The target is an acyl carrier protein from an unclassified Streptomyces: MSVPATDRPTSTERTEHSVESLSSWLADRIALYLQRSPSEIVSTVPLAEYGLDSVAALSLCGDIEEDFDLVLEPTVAWDYPTVDALAGHLVEELRDVQSEAR

The starting antibody Fv, with heavy chain (HC) and light chain (LC) each numbered sequentially: VH: EVQLLESGGGLVQPGGSLRLSCAASGFTSSRYRMNWVRQAPGKGLEWVSSINKNGENTYYADSLKGRFTISRDNSKNTLYLQMNSLRAEDTAVYYCARLDISELDIWGQGTLVTVSS VL: QSVLTQPPSASGTPGQRVTISCTGTSSNSESLAIISWYQQLPGTAPKLLIYGNDKRPSGVPNRFSGSKSGTSASLAISGLRSEDFADYYCGTLDLSRKVFVFGGGTRLEIK

Structure prediction before any mutation:
């Protein structure tokens, strides 16, 4: 019985995640859902003020899970309602996943 | 063997206060969002409050008007509900419940709170 | 904003199939909501019966099934048995209002 090793790049190509990089990624995705420029997304403004609804919030969670190989609970939208807050949480989740993946 | 056990219910007069506890066993409660749900006699289920894993974010049903405070002590695997300014309409069985992703998958047996003169 | 409407009662005879509806009042944004179902036997705490719209936790018989289409969800119970006499609640997270919402409950009688 064999299990595939990993579909991730080698450690020398590993992308480090920061609040800044994740904030940029989030702003880009949110701008796509809202059909706006990423420059219109202010990272400290609650996402609900942009009209981001439950459908878009679930879609965003799905994109995060796919791109970062995470399992997210939908209630992250309650706790982390701004780009900066969510980015900070994702940095912590990515560290925790690496600790538990073993 | 995963269990939630509520305690602290009882008879209290209107305007009084009561603190409920929920002891978790068989799992690490700090890995889950925790909730209180109540049920008045003969009535349906009413969600009361939620608290996130580290206890920093709390949420309440609008009907409570700031009278209740949810908290947790993760070192004791215990959830709390502080209820102040109690009214007759707060009479209910109070359940604690664990949220797993989007569903309340583990429930306690409930503790009865009766608010009456 | 979210209200989950259930019929207050339902009934069936042993061996029959019954469905219990749960209807949201929200816009199309609720079409992606995740519905769970809870069974409450007389005098007991509620128990998770269905999660993720249509999935059964371990220990729940396959005669219980869930489905969802748009703002409407259904719990189906086939092969009704006397022990299915209970109250049944649907529930969902309301992500925008930051609350959890239950339906009003359906009392299932077995004739």

All the structures and outcomes here are model predictions rather than experimental results.

Design 1 combines HC Y59R and LC L93D. HC Tyr59, in CDR-H2, hydrogen-bonds to target Trp78 and Asp79 and lies against the Trp78 side chain, while LC Leu93, in CDR-L3, contacts target Thr75 and Trp78. Set against the starting design, the predicted affinity comes out far behind, with no reliable binding pose. Putting charges around the tryptophan probably spoils a hydrophobic contact, though either edit could be responsible.

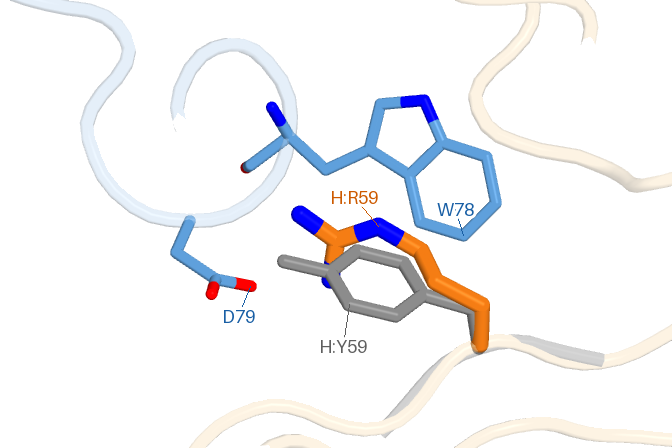
HC Y59R near target Trp78 and Asp79, overlaid on the earlier pose, with the old side chain gray, the new one orange and target residues blue. Each close-up shows one of several predicted models, with close polar atoms joined by dashes; the description keeps to bonds found in a majority of the models.

Design 2 is HC K53I, at a CDR-H2 lysine that forms a salt bridge with target Glu73. Judged against the current lead, still the starting design, it confers greatly diminished predicted binding. The model cannot place the complex with confidence. Isoleucine cannot pair with a carboxylate, and its branched shape may also suit this loop poorly.

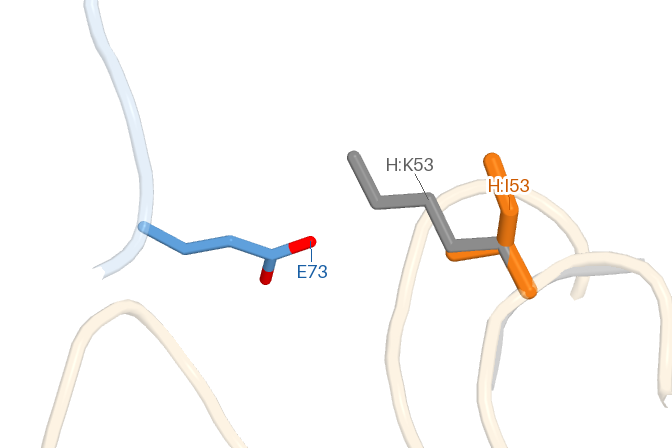
HC K53I and target Glu73, overlaid on the earlier pose.

Design 3 tries LC L93W on the leucine that touches target Thr75 and Trp78. This variant is predicted to bind much worse, and no dependable pose emerges. The position stays hydrophobic, so size is the likely problem: an indole may not fit where leucine does.

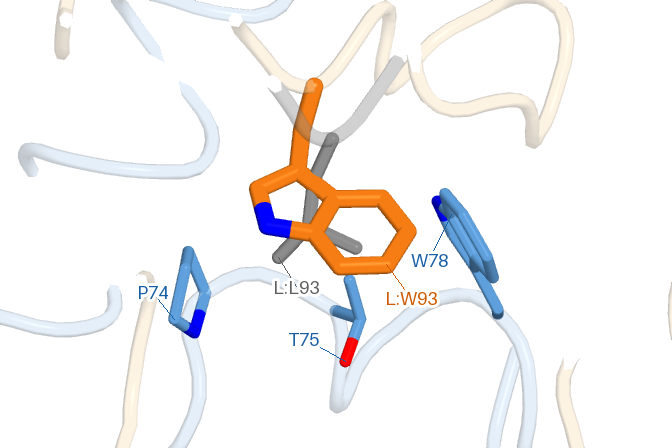
LC L93W with target Pro74, Thr75 and Trp78.

Design 4 pairs HC R31T with HC N57V. HC Arg31, in CDR-H1, makes a salt bridge with target Glu100, and HC Asn57, in CDR-H2, rests against target Asp79. In the model, the pair is a strongly affinity-reducing change that leaves the pose uncertain. Threonine gives up the charge and valine brings a branched, nonpolar group up to an aspartate, but their effects cannot be separated.

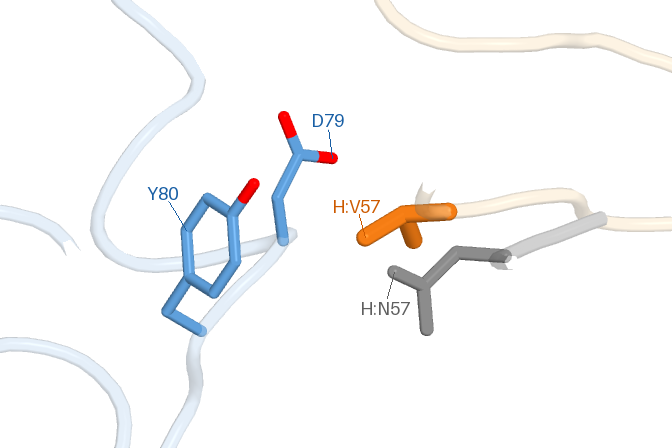
HC N57V beside target Asp79 and Tyr80.

Design 5 is HC N57A alone, again at the asparagine next to target Asp79. Its computed affinity falls far behind the current lead's, without a trustworthy pose. A methyl group is probably too short to maintain the contact.

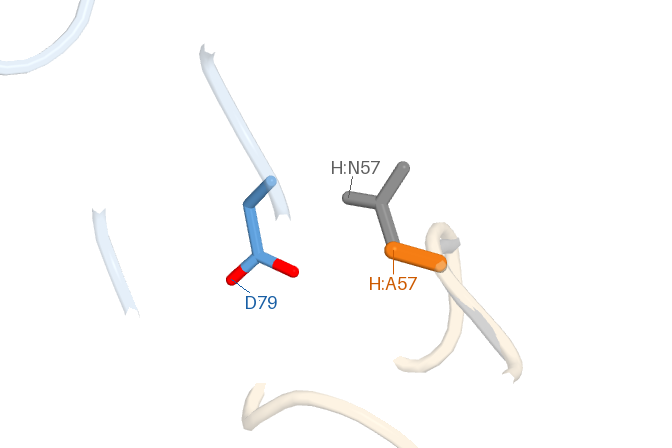
HC N57A and target Asp79, overlaid on the earlier pose.

Design 6, HC N52T, changes another CDR-H2 asparagine that leans on target Asp79. Compared with the current lead, it gives much weaker predicted binding, and the complex has no well-defined arrangement. Threonine is also small and polar, so the cause may be its branching near the backbone or the loss of an amide that supports the loop.

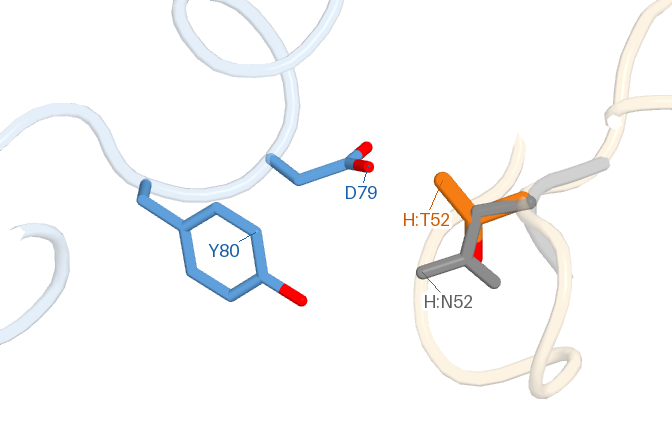
HC N52T with target Asp79 and Tyr80, overlaid on the earlier pose.

Design 7 is HC R33V. This CDR-H1 arginine hydrogen-bonds to target Thr75, lies along Thr75 and Trp78, and forms a salt bridge with Asp79. The variant is expected to bind far worse, and the model finds no convincing pose. Valine has neither the reach nor the polar groups for those interactions, which plausibly explains the loss.

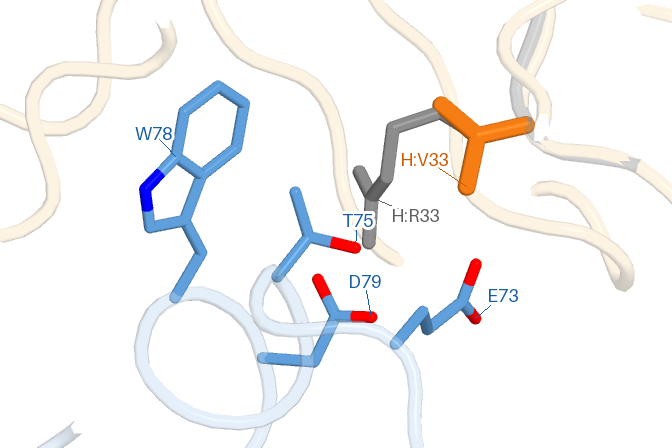
HC R33V with target Glu73, Thr75, Trp78 and Asp79, overlaid on the earlier pose.

Design 8 is HC N57F, returning to the asparagine that contacts target Asp79. This is predicted to be an affinity-enhancing change. The phenylalanine keeps the Asp79 contact and extends to target Tyr80. Elsewhere, LC Asp94 gains a backbone hydrogen bond to target Trp78, and HC Asn52 loses touch with Asp79. A large, flat ring seems to cover surface that asparagine and alanine cannot reach. This design becomes the current lead.

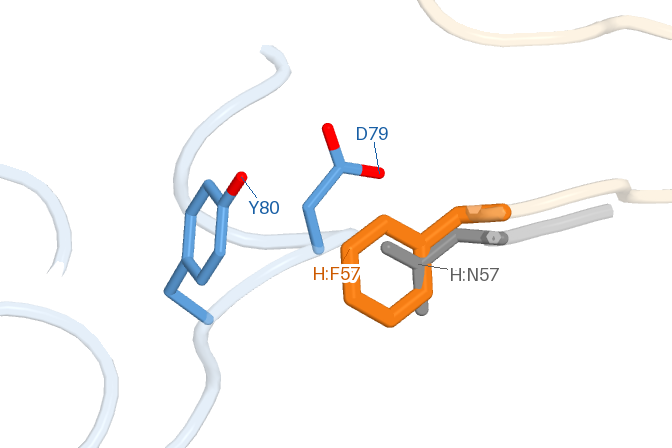
HC N57F beside target Asp79 and Tyr80.

Design 9 combines HC F57G and LC D94E. HC Phe57 sits against target Asp79 and Tyr80, and LC Asp94, in CDR-L3, has the backbone hydrogen bond to target Trp78. Modelled affinity comes out far behind the current lead, with no reliable pose. Losing the ring is a natural suspect given the alanine result, but the longer LC side chain could also contribute.

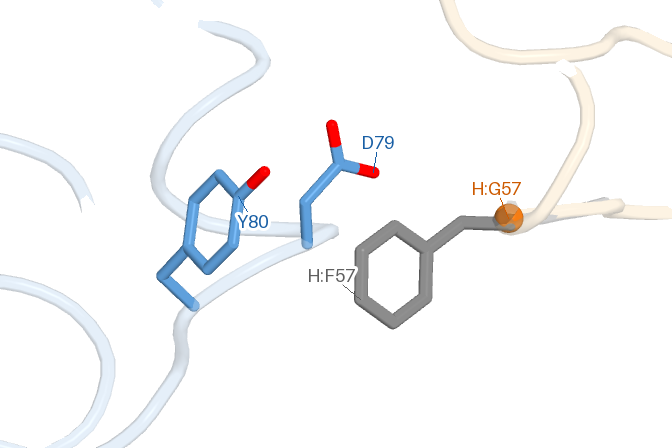
HC F57G with target Asp79 and Tyr80, overlaid on the earlier pose.

Design 10 makes HC S50L and LC K98M. HC Ser50, in CDR-H2, only grazes target Trp78, whereas LC Lys98, in CDR-L3, lies against that residue and hydrogen-bonds to its backbone. Judged against the current lead, the edits sharply diminish predicted binding, and the pose is unresolved. Methionine lacks lysine's hydrogen-bond donor, and leucine may crowd the tryptophan. Either or both could matter.

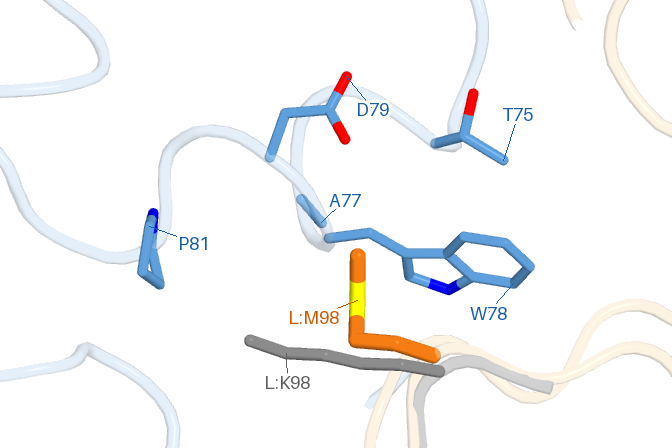
LC K98M with target Thr75, Ala77, Trp78, Asp79 and Pro81, overlaid on the earlier pose.

Design 11 is HC R33A, at the arginine that engages target Thr75, Trp78 and Asp79. The variant is predicted to bind much worse, and the model cannot settle on a complex. Since unbranched alanine fares like valine, the missing arginine interactions are a likelier cause than a clash.

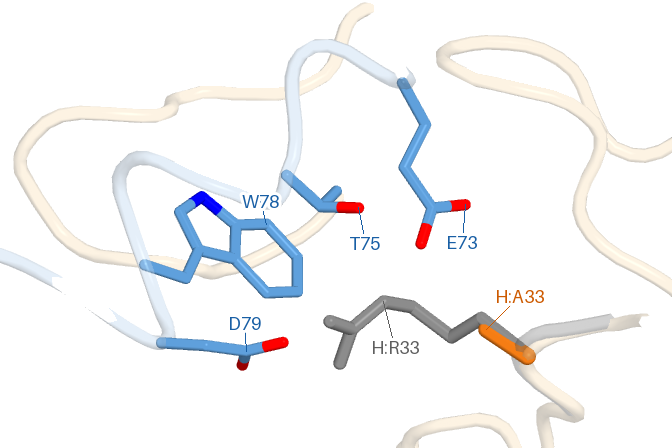
HC R33A with target Glu73, Thr75, Trp78 and Asp79, overlaid on the earlier pose.

Design 12 is HC R31K. In the current lead, HC Arg31 has no persistent contact with the target. The edit is roughly affinity-neutral in the model. Lysine makes no lasting contact either, although LC Ala33 picks up target Val55. Exchanging positive residues at the edge of the interface apparently matters little, and the current lead stays.

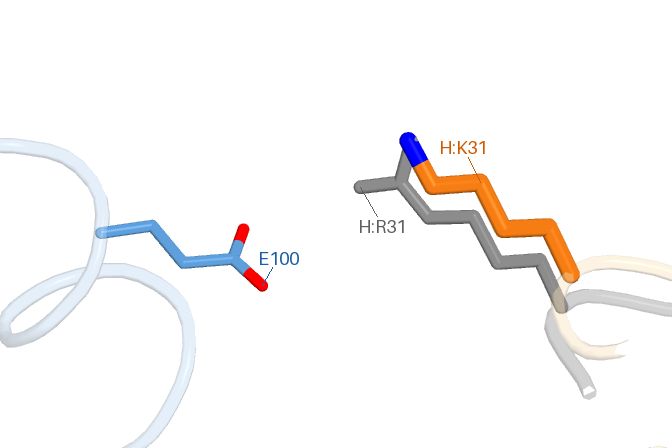
HC R31K and target Glu100.

Design 13 pairs HC R33H with LC L95M. HC Arg33 contacts target Thr75, Trp78 and Asp79. LC Leu95, in CDR-L3, touches target Ser54, Pro74 and Trp78, with a backbone hydrogen bond to the last. Predicted affinity comes out about even with the current lead.

The histidine holds only Thr75, hydrogen bond included, and the methionine touches Asp53, Ser54 and Trp78 without the backbone bond. HC Asn52 now contacts and hydrogen-bonds to target Asp79, and HC Ile101 gains a backbone hydrogen bond to target Glu73. Meanwhile HC Lys53 loses its salt bridge, LC Leu93 leaves target Pro74, and LC Asp94 loses its bond to Trp78. Gains and losses seem to cancel, and neither edit is kept.

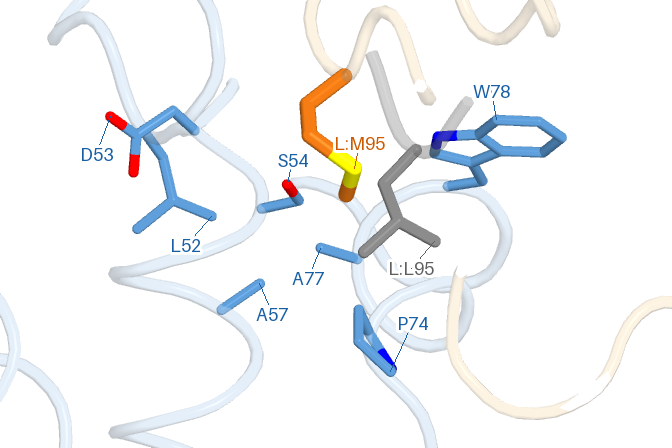
LC L95M with target Leu52, Asp53, Ser54, Ala57, Pro74, Ala77 and Trp78.

Design 14 combines HC Y59E and LC S31Y. HC Tyr59 hydrogen-bonds to target Trp78 and Asp79, while LC Ser31, in CDR-L1, just brushes target Val55. Relative to the current lead, computed binding is greatly diminished, and no credible pose remains. Glutamate would remove the ring against Trp78 and bring a negative charge toward Asp79, though the bulky LC tyrosine may share the blame.

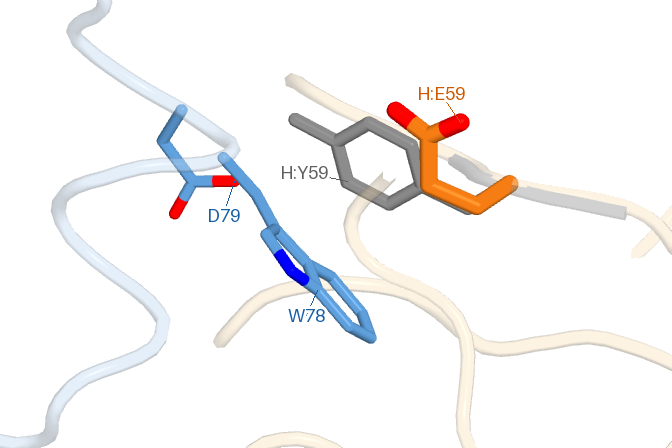
HC Y59E with target Trp78 and Asp79, overlaid on the earlier pose.

Design 15 is HC R33H by itself, replacing the arginine that spans target Thr75, Trp78 and Asp79. The variant is expected to bind worse than the current lead. Histidine touches Thr75 and hydrogen-bonds to Asp79, but the salt bridge, the Thr75 hydrogen bond and the Trp78 contact are gone. LC Leu95 gains target Ala57 and Leu58. A shorter, mostly neutral side chain seems to do only part of arginine's job, and the comparison with design 13 suggests that LC L95M offsets the loss there.

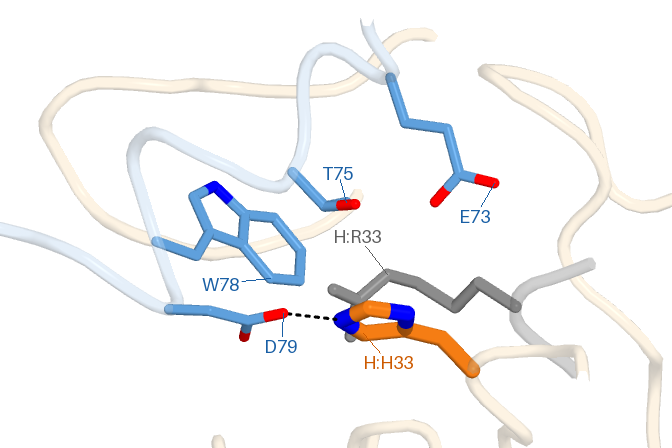
HC R33H with target Glu73, Thr75, Trp78 and Asp79.

Design 16 is HC I101V, at a CDR-H3 isoleucine that contacts target Pro74. The model treats this as an affinity-enhancing change. Valine keeps Pro74, adds contact with target Glu73, and hydrogen-bonds to it through the backbone. LC Ile34 gains target Ser54 and Val55, and LC Leu95 gains Asp53, while LC Leu93 and Leu95 both leave Pro74. The slightly smaller side chain may let the loop sit closer. The HC Lys53 salt bridge also disappears, so that bridge alone may not explain design 2. This design is the new current lead.

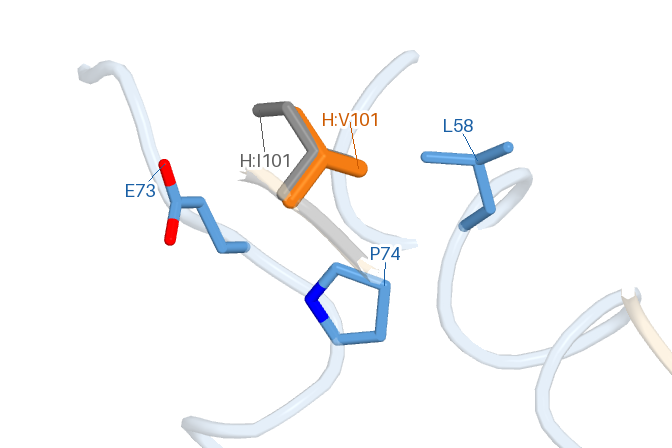
HC I101V with target Leu58, Glu73 and Pro74, the earlier binder overlaid on the variant's pose.

Design 17 is HC V101H, changing the valine that rests on target Glu73 and Pro74. Its predicted affinity comes out behind the current lead. Histidine retains the backbone hydrogen bond to Glu73 but no longer nestles against either residue. LC Leu95 regains target Pro74 and loses Asp53, and LC Ile34 loses target Val55. Together with the isoleucine result, this suggests the site prefers a compact aliphatic group.

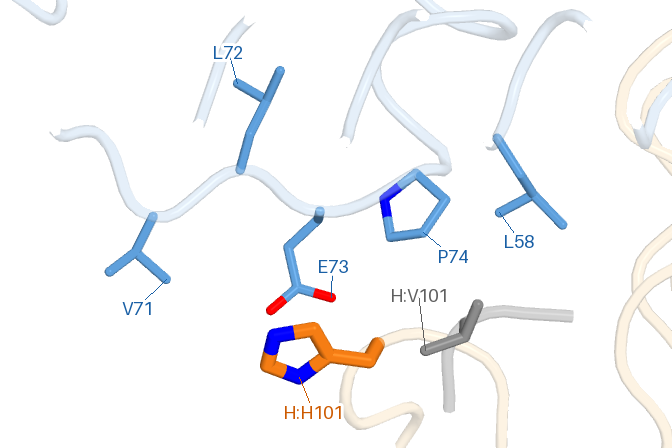
HC V101H with target Leu58, Val71, Leu72, Glu73 and Pro74.

Design 18 makes LC A33G and LC S96A. LC Ala33, in CDR-L1, contacts target Asp53 and Ser54, and LC Ser96, in CDR-L3, is only in glancing contact with target Ala48. Judged against the current lead, the pair confers improved predicted binding. The glycine merely skims target Asp53, Ser54 and Val55, and the alanine still hardly reaches Ala48. The gains are nearby: LC Ile34 forms a backbone hydrogen bond to target Ser54, and LC Leu93 now touches that serine too. Smaller side chains may let the loops settle closer, but neither edit can be credited alone. Both are kept.

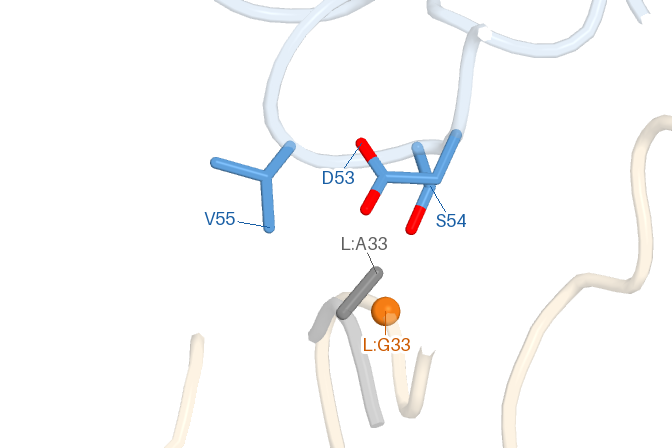
LC A33G with target Asp53, Ser54 and Val55.

That makes design 18 the best overall. It carries HC N57F, HC I101V, LC A33G and LC S96A, has a confidently modelled interface, and is predicted to bind far better than the starting design.

Its sequence is: VH: EVQLLESGGGLVQPGGSLRLSCAASGFTSSRYRMNWVRQAPGKGLEWVSSINKNGEFTYYADSLKGRFTISRDNSKNTLYLQMNSLRAEDTAVYYCARLDVSELDIWGQGTLVTVSS VL: QSVLTQPPSASGTPGQRVTISCTGTSSNSESLGIISWYQQLPGTAPKLLIYGNDKRPSGVPNRFSGSKSGTSASLAISGLRSEDFADYYCGTLDLARKVFVFGGGTRLEIK

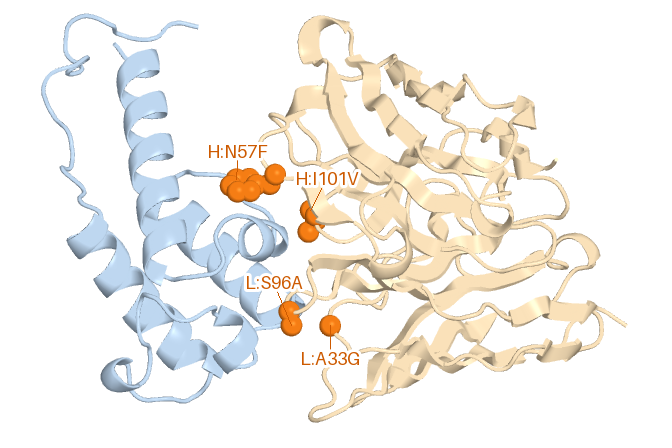
The whole final complex, with the target pale blue, the binder pale orange and side chains that differ from the start as orange spheres.

The predictions favor a binder built around target Thr75, Trp78 and Asp79. At HC 33 they favor arginine, which combines length, hydrogen bonding and positive charge. HC Tyr59 and LC Lys98 lie against Trp78 and hydrogen-bond to its backbone, the LC Asp94 backbone adds another bond, and LC Leu93 and Leu95 supply hydrophobic contact. Apart from LC Leu93, these supporting positions are only edited in pairs, so their individual requirements are less certain.

Around that core, the model prefers an aromatic ring at HC 57 to reach target Tyr80, and a compact valine at HC 101 beside target Glu73 and Pro74. LC Ile34 covers target Ser54, Val55 and Leu58, LC Ser31 hydrogen-bonds to target Asp53, and the small pair LC Gly33 and Ala96 is favored together. HC Asp100 remains close to the like-charged target Glu73, a possible weakness that no design tests.

The predictions argue against small nonpolar residues at HC 33 and 57, tryptophan at LC 93, histidine at HC 101 and, more tentatively, new charges beside target Trp78. They also favor leaving HC Asn52 and Lys53 alone: both lose their direct contacts along the way, yet the replacements tried in the starting design sharply reduce predicted binding.